# Tuning an antibody against an XRE family regulator

The starting antibody Fv covered a mostly helical surface on its target, a putative XRE family transcriptional regulator from Actinomycetes. Leucines and aromatic rings lay there among charged side chains and exposed backbone groups.

Target sequence, possibly a single domain of the protein: MAPPGIGRLIRLARQRRGLSQYQVADALASCSGNHCVDRNRVARWERGGRVPDPYWRHWLGLVLELPRGRLDQAARISYAQRDYYGRIRR

Starting antibody: VH: EVQLVESGGGLVQPGGSLRLSCAASGFTFSDYGMSWVRQAPGKGPEWVANINQNGNYIHYVDSVKGRFTISRDNAKNSLYLQMNSLRAEDTAVYYCARRFYVGGLLEYWGQGTLVTVSS VL: DIQMTQSPSSLSASVGDRVTVTCRASEFIEFRLNWYQQKPGKAPKVLIYAASRLHSGVPSRFSGSGSGTDFTLTISSLQPEDFATYYCQQTYQLPYTFGQGTKLEIK

H: and L: mark the antibody's heavy and light chains, and residues without a prefix belong to the target. Numbering runs sequentially along each chain. All structures and outcomes were computed rather than measured, with each effect judged from a predicted interface.

## 1. L:R32F and L:R53K

The first candidate made two replacements. L:Arg32 had hydrogen-bonded to the backbone of Gly61 and Leu66 while lying against Gly61 and Leu62, and L:Arg53 had bonded to the Ser32 backbone and rested on Trp59. The predicted loss was large. No reliable pose emerged, so lost backbone bonds were only a plausible cause, and neither replacement could be singled out.

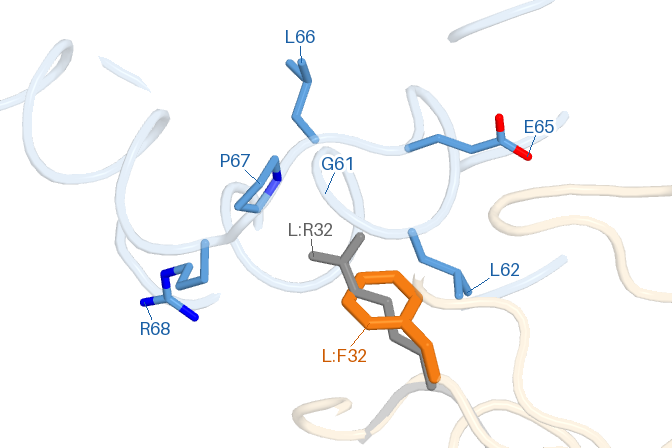
L:R32F is overlaid on the earlier pose near Gly61, Leu62 and Leu66, with the old side chain gray, the new one orange and target residues blue. Here and below, any dashes link polar atoms that lie close in one sampled model; a bond that most other predictions lack is treated as absent in the text.

## 2. H:G103K

Lysine replaced H:Gly103, a residue in the third heavy-chain binding loop (CDR-H3) that grazed Val63 and Glu65. This candidate was a far poorer predicted binder and could not be placed with confidence. Despite the acid nearby, the site may have lacked room for a side chain, or the loop may have needed glycine's flexibility.

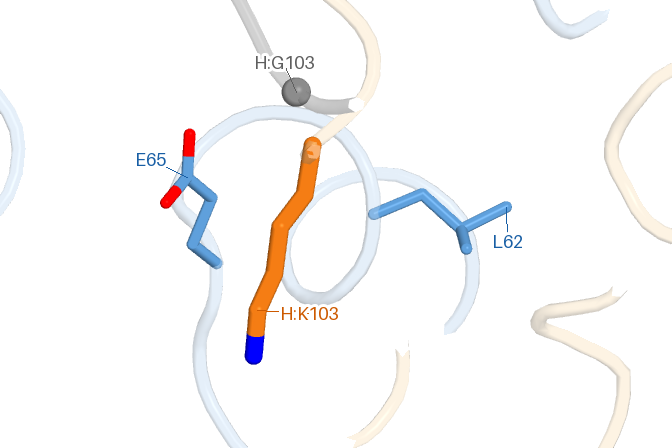
H:G103K is shown with Leu62 and Glu65.

## 3. L:F31L

L:Phe31, whose ring lay against His58 and Leu62, became leucine. A predicted loss followed. Leucine still met His58 but no longer Leu62, suggesting that the broader ring was needed to span both.

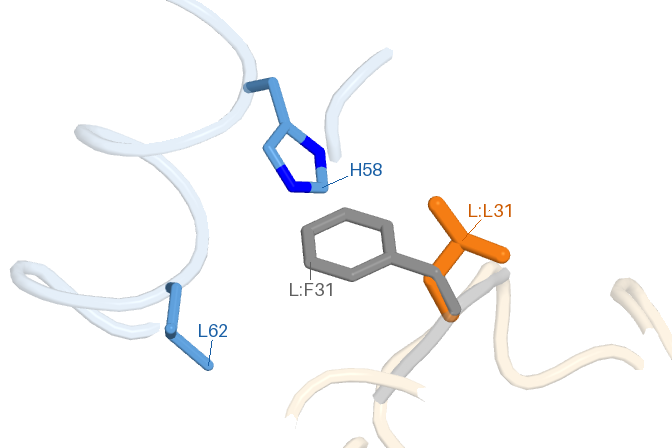
L:F31L appears beside His58 and Leu62.

## 4. H:Q53L

In CDR-H2, leucine replaced H:Gln53, which had only brushed Arg17 and Leu19. The result was a predicted gain, and this became the best design so far. Leucine settled against Gly18 and Leu19, a nonpolar patch that probably suited its hydrocarbon better than glutamine's amide.

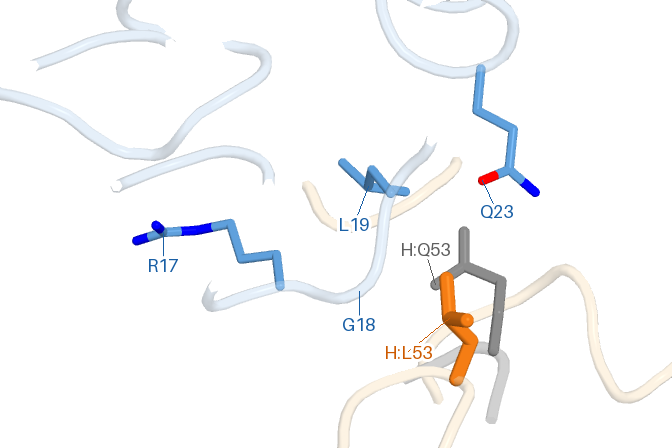
H:Q53L is drawn with Arg17, Gly18 and Leu19.

## 5. H:L53I

The new H:Leu53, resting on Gly18 and Leu19, was exchanged for its isomer, isoleucine. That made a poorer predicted binder. Isoleucine kept Gly18 but lost Leu19, although H:Val102 picked up Val63. Shape apparently mattered as well as hydrophobicity, since isoleucine branches closer to the backbone and carries less bulk at its tip.

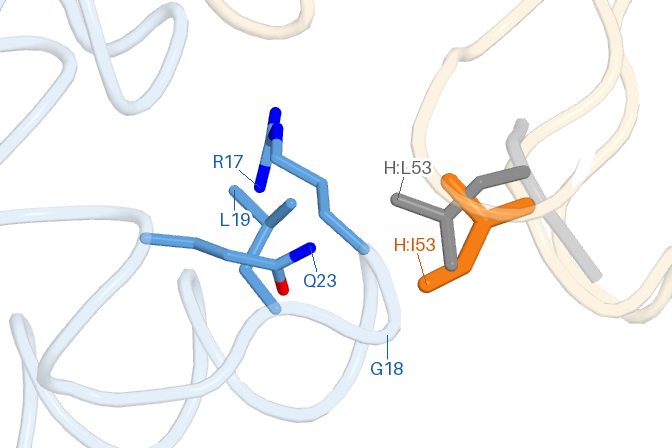
H:L53I is seen near Gly18 and Leu19.

## 6. H:Y57F and H:Y101F

Two tyrosines gave up their hydroxyls: H:Tyr57, which lay along Arg16 and Arg17, and H:Tyr101, which covered Asp26 and Ala27. Together the replacements brought a predicted loss. H:Phe57 kept both partners, whereas H:Phe101 kept only Ala27. H:Leu53 also left Gly18, and L:Arg53 lost a bond to the Cys31 backbone. A hydroxyl may have suited the polar surroundings of Asp26, but neither replacement was tried alone.

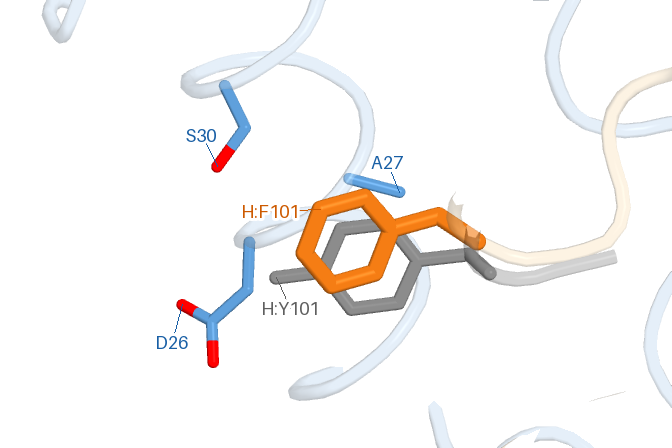
H:Y101F is shown with Asp26, Ala27 and Ser30.

## 7. H:G104S and L:Y49K

Serine replaced H:Gly104, which skimmed Glu65, and lysine replaced the framework residue L:Tyr49, which leaned on Cys31 and bonded to its backbone. The candidate was a poorer predicted binder. H:Ser104 hydrogen-bonded to Glu65, H:Tyr101 reached Gln23 and L:Phe31 reached Trp59. However, L:Lys49 merely grazed Ser30, and H:Leu53 lost Leu19. Giving up Cys31 and Leu19 may have outweighed the additions.

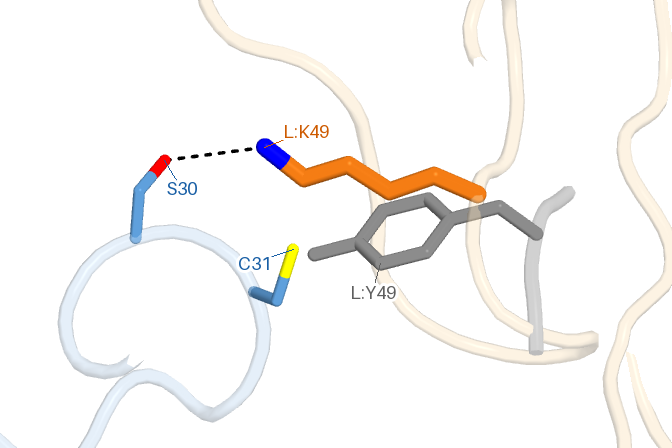
L:Y49K appears next to Ser30 and Cys31.

## 8. H:R99L

H:Arg99 in CDR-H3, which formed a salt bridge with Glu65, became leucine. This produced a predicted loss. Leucine found no lasting partner on the target, and H:Leu53 slipped off Leu19. Removing the positive charge opposite Glu65 was the likely cost.

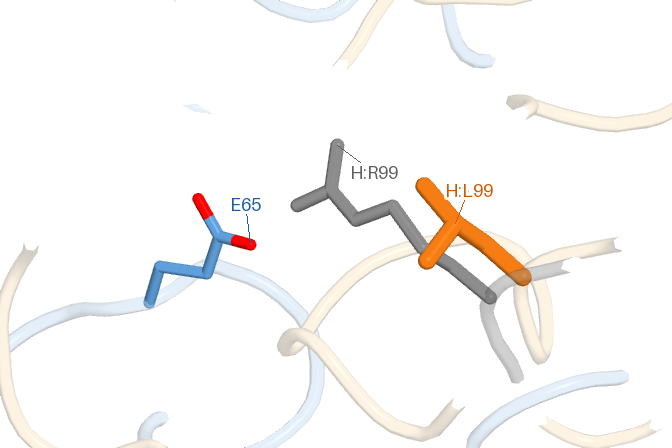
H:R99L is drawn with Glu65.

## 9. H:V102G and L:Q93E

H:Val102, which sat against Leu19, became glycine, while L:Gln93, which had no stable target contact, became glutamate. The pair gave a better predicted binder, and both joined H:Q53L in the best design so far.

H:Gly102 only brushed Arg17, Leu19 and Glu65, and L:Glu93 had no stable partner either. Elsewhere, H:Asp31 gained a hydrogen bond to Gln23, H:Phe100 reached Ala27 and L:Tyr96 pressed against Glu65, while H:Leu53 left Gly18. Glycine may have let the loop resettle, but the contacts did not reveal which replacement helped.

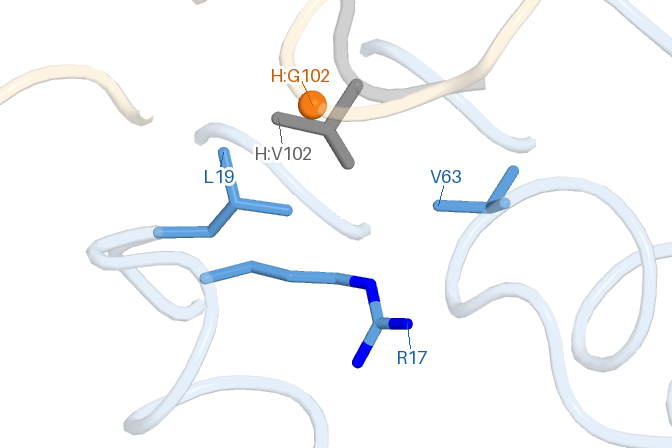
H:V102G is shown among Arg17, Leu19 and Val63.

## 10. H:D31L and H:G103S

This candidate put leucine in place of H:Asp31, the hydrogen-bond partner of Gln23, and serine in place of H:Gly103, which lightly touched Glu65. A large predicted loss resulted. Yet H:Leu31 bonded to Gln23 through its backbone, H:Ser103 grazed Leu62, Val63 and Glu65, and H:Leu53 regained Gly18. These contacts did not explain the drop. A need for H:Gly103 would fit candidate 2, although H:D31L may have contributed.

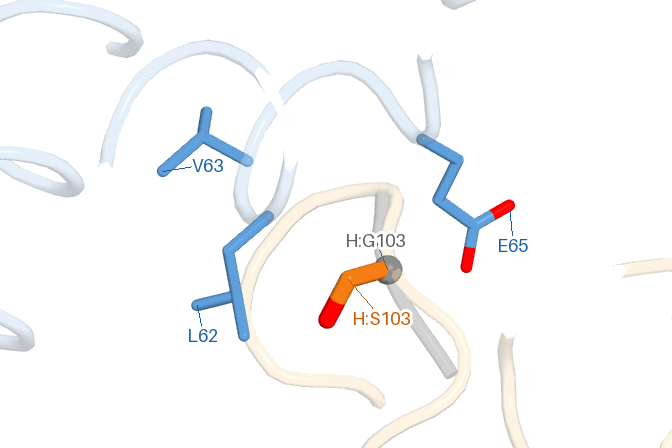
H:G103S is seen with Leu62, Val63 and Glu65.

## 11. H:R99K

By now H:Arg99 made only glancing contact with Glu65, and it was replaced by lysine. Predicted binding was essentially unchanged, so the best design so far kept arginine. Lysine formed a salt bridge with Glu65, and H:Gly103 bonded to Val63 backbone to backbone. Perhaps offsetting this, Glu65 lost its bond to the H:Gly104 backbone and its packing with L:Tyr96.

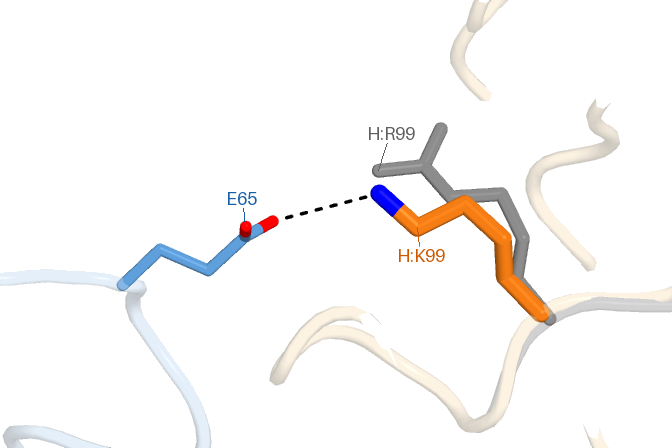
H:R99K appears alongside Glu65.

## 12. H:Y57N and H:G103Y

H:Tyr57, lying along Arg16 and Arg17, became asparagine, and H:Gly103, just touching Glu65, became tyrosine. The outcome was a much poorer predicted binder, with no dependable pose. Replacing this glycine was again a likely cause, though losing the ring beside the arginines could also have hurt.

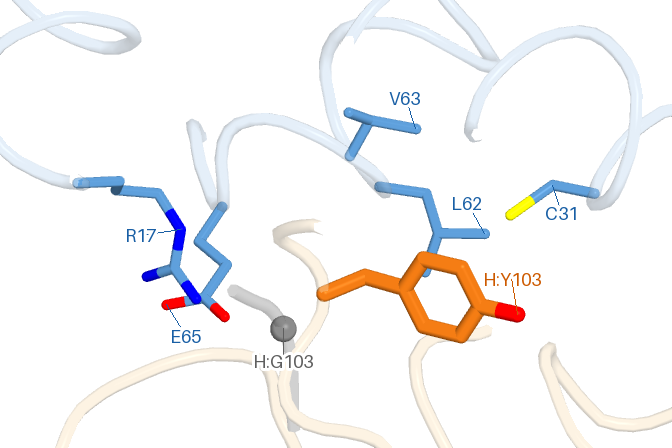
H:G103Y is drawn with Arg17, Cys31, Leu62, Val63 and Glu65.

## 13. H:N52Y and H:R99K

Tyrosine replaced H:Asn52, which bonded to the Arg16 backbone and rested on Arg17, and lysine again replaced H:Arg99 at the edge of Glu65. This brought a predicted gain, and both replacements were carried forward.

H:Tyr52 stayed against Arg17 and hydrogen-bonded to Glu65, which also formed a salt bridge with H:Lys99. H:Leu53 recovered Gly18 and bonded to Arg17 backbone to backbone. Glu65 lost the same H:Gly104 and L:Tyr96 contacts as in candidate 11. Because lysine alone had been neutral, tyrosine probably supplied the gain by linking two target segments, though it may have needed lysine's help.

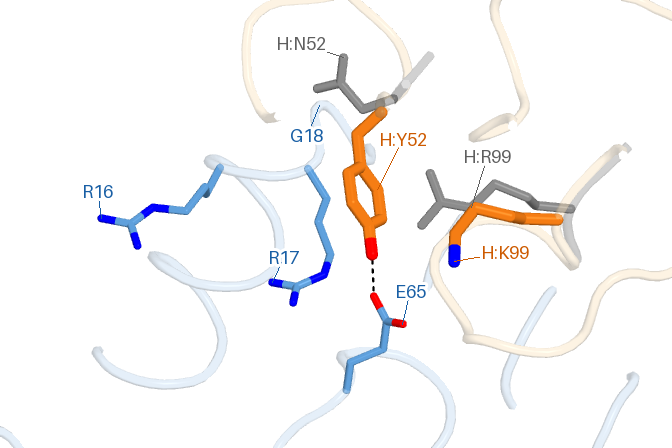
H:N52Y and H:R99K are shown with Arg16, Arg17, Gly18 and Glu65.

## 14. H:Y52W and L:R32M

H:Tyr52, spanning Arg17 and Glu65, became tryptophan. Methionine replaced L:Arg32, which still bonded to the Gly61 and Leu66 backbone and lay against Leu62. The predicted loss was severe, and the pose was uncertain. Methionine, like phenylalanine in candidate 1, could not donate arginine's hydrogen bonds, but the bulkier tryptophan, lacking a hydroxyl, may have shared the blame.

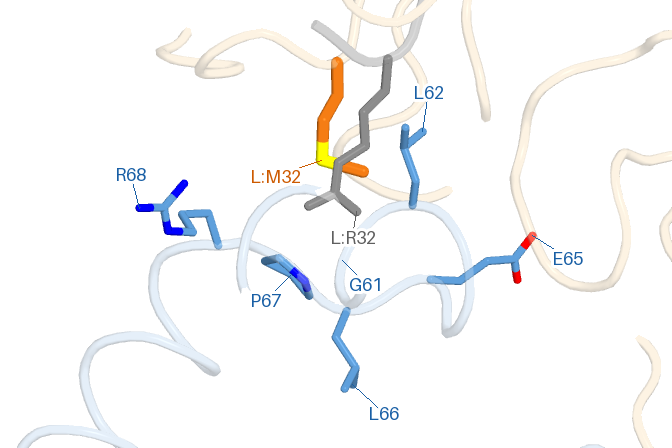
L:R32M appears near Gly61, Leu62 and Leu66.

## 15. H:G103E

Glutamate took the place of H:Gly103, then in faint contact with Leu62, Val63 and Glu65. This candidate was a far poorer predicted binder. The antibody adopted a different pose, in which H:Glu103 only skimmed Glu65 and Pro67. Repulsion from Glu65 was possible, but positive and neutral replacements had also fared badly, making tight space or backbone geometry the more consistent explanation.

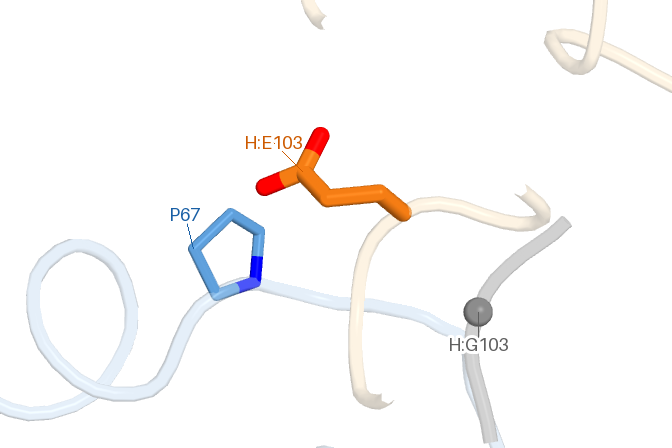
H:G103E is shown near Pro67, with the earlier antibody overlaid on this candidate's pose.

## 16. H:F100L and L:Y92E

H:Phe100, covering Ala27, Ser30 and Cys31, became leucine, and L:Tyr92, resting on Pro67, became glutamate. The combination gave a predicted loss. H:Leu100 kept only Cys31, and L:Glu92 scarcely reached Pro67 and Arg68. H:Tyr101 lost Asp26 and L:Arg32 lost Leu62, while H:Tyr52 added packing against Glu65 and L:Glu30 traded its bond to the Arg68 backbone for a salt bridge. The rings probably gave coverage that smaller side chains could not, though their separate shares remained unknown.

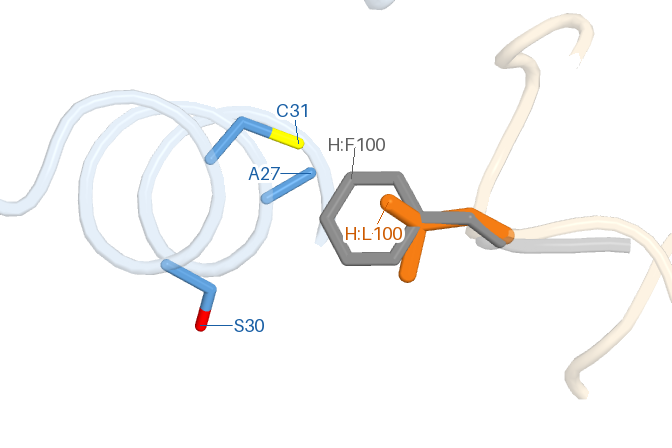
H:F100L is drawn with Ala27, Ser30 and Cys31.

## The resulting design and what the predictions favored

Candidate 13 was the best overall and a far better predicted binder than the start. It carried H:N52Y, H:Q53L, H:R99K, H:V102G and L:Q93E.

Final antibody: VH: EVQLVESGGGLVQPGGSLRLSCAASGFTFSDYGMSWVRQAPGKGPEWVANIYLNGNYIHYVDSVKGRFTISRDNAKNSLYLQMNSLRAEDTAVYYCARKFYGGGLLEYWGQGTLVTVSS VL: DIQMTQSPSSLSASVGDRVTVTCRASEFIEFRLNWYQQKPGKAPKVLIYAASRLHSGVPSRFSGSGSGTDFTLTISSLQPEDFATYYCQQTYELPYTFGQGTKLEIK

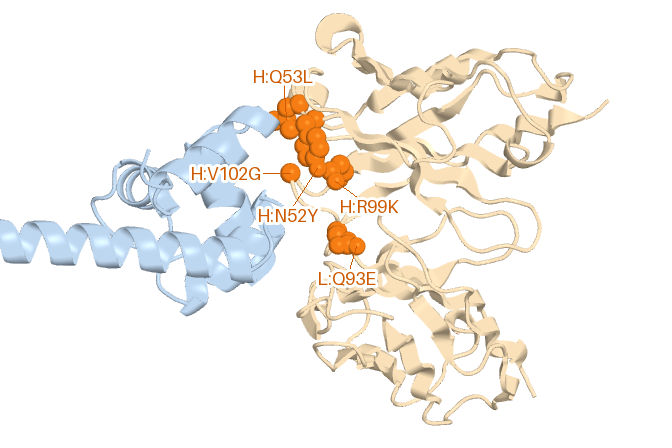
The whole final complex shows the target in pale blue, the antibody in pale orange and the side chains that differ from the start as orange spheres.

The predictions favored polar partners around Glu65: a positive charge at H:99 and hydrogen bonds from H:Tyr52 and L:Tyr96. Against Gly18 and Leu19, they preferred leucine at H:53 to glutamine or isoleucine.

They also favored broad aromatic side chains, most clearly L:Phe31 across His58 and Leu62. Paired replacements gave less direct support to H:Tyr57 on Arg16 and Arg17, to H:Phe100, H:Tyr101 and L:Tyr49 along the helix from Asp26 to Cys31, and to L:Tyr92 on Pro67. The same caution applied to L:Arg32 and L:Arg53 as donors to the target's backbone, and H:Gly102 and L:Glu93 were favored only as a pair.

The predictions argued against shrinking the rings, removing the charge at H:99 or making L:32 nonpolar. Above all, they favored leaving H:Gly103 alone: it hardly touched the target, yet every candidate that gave it a side chain suffered a large predicted loss.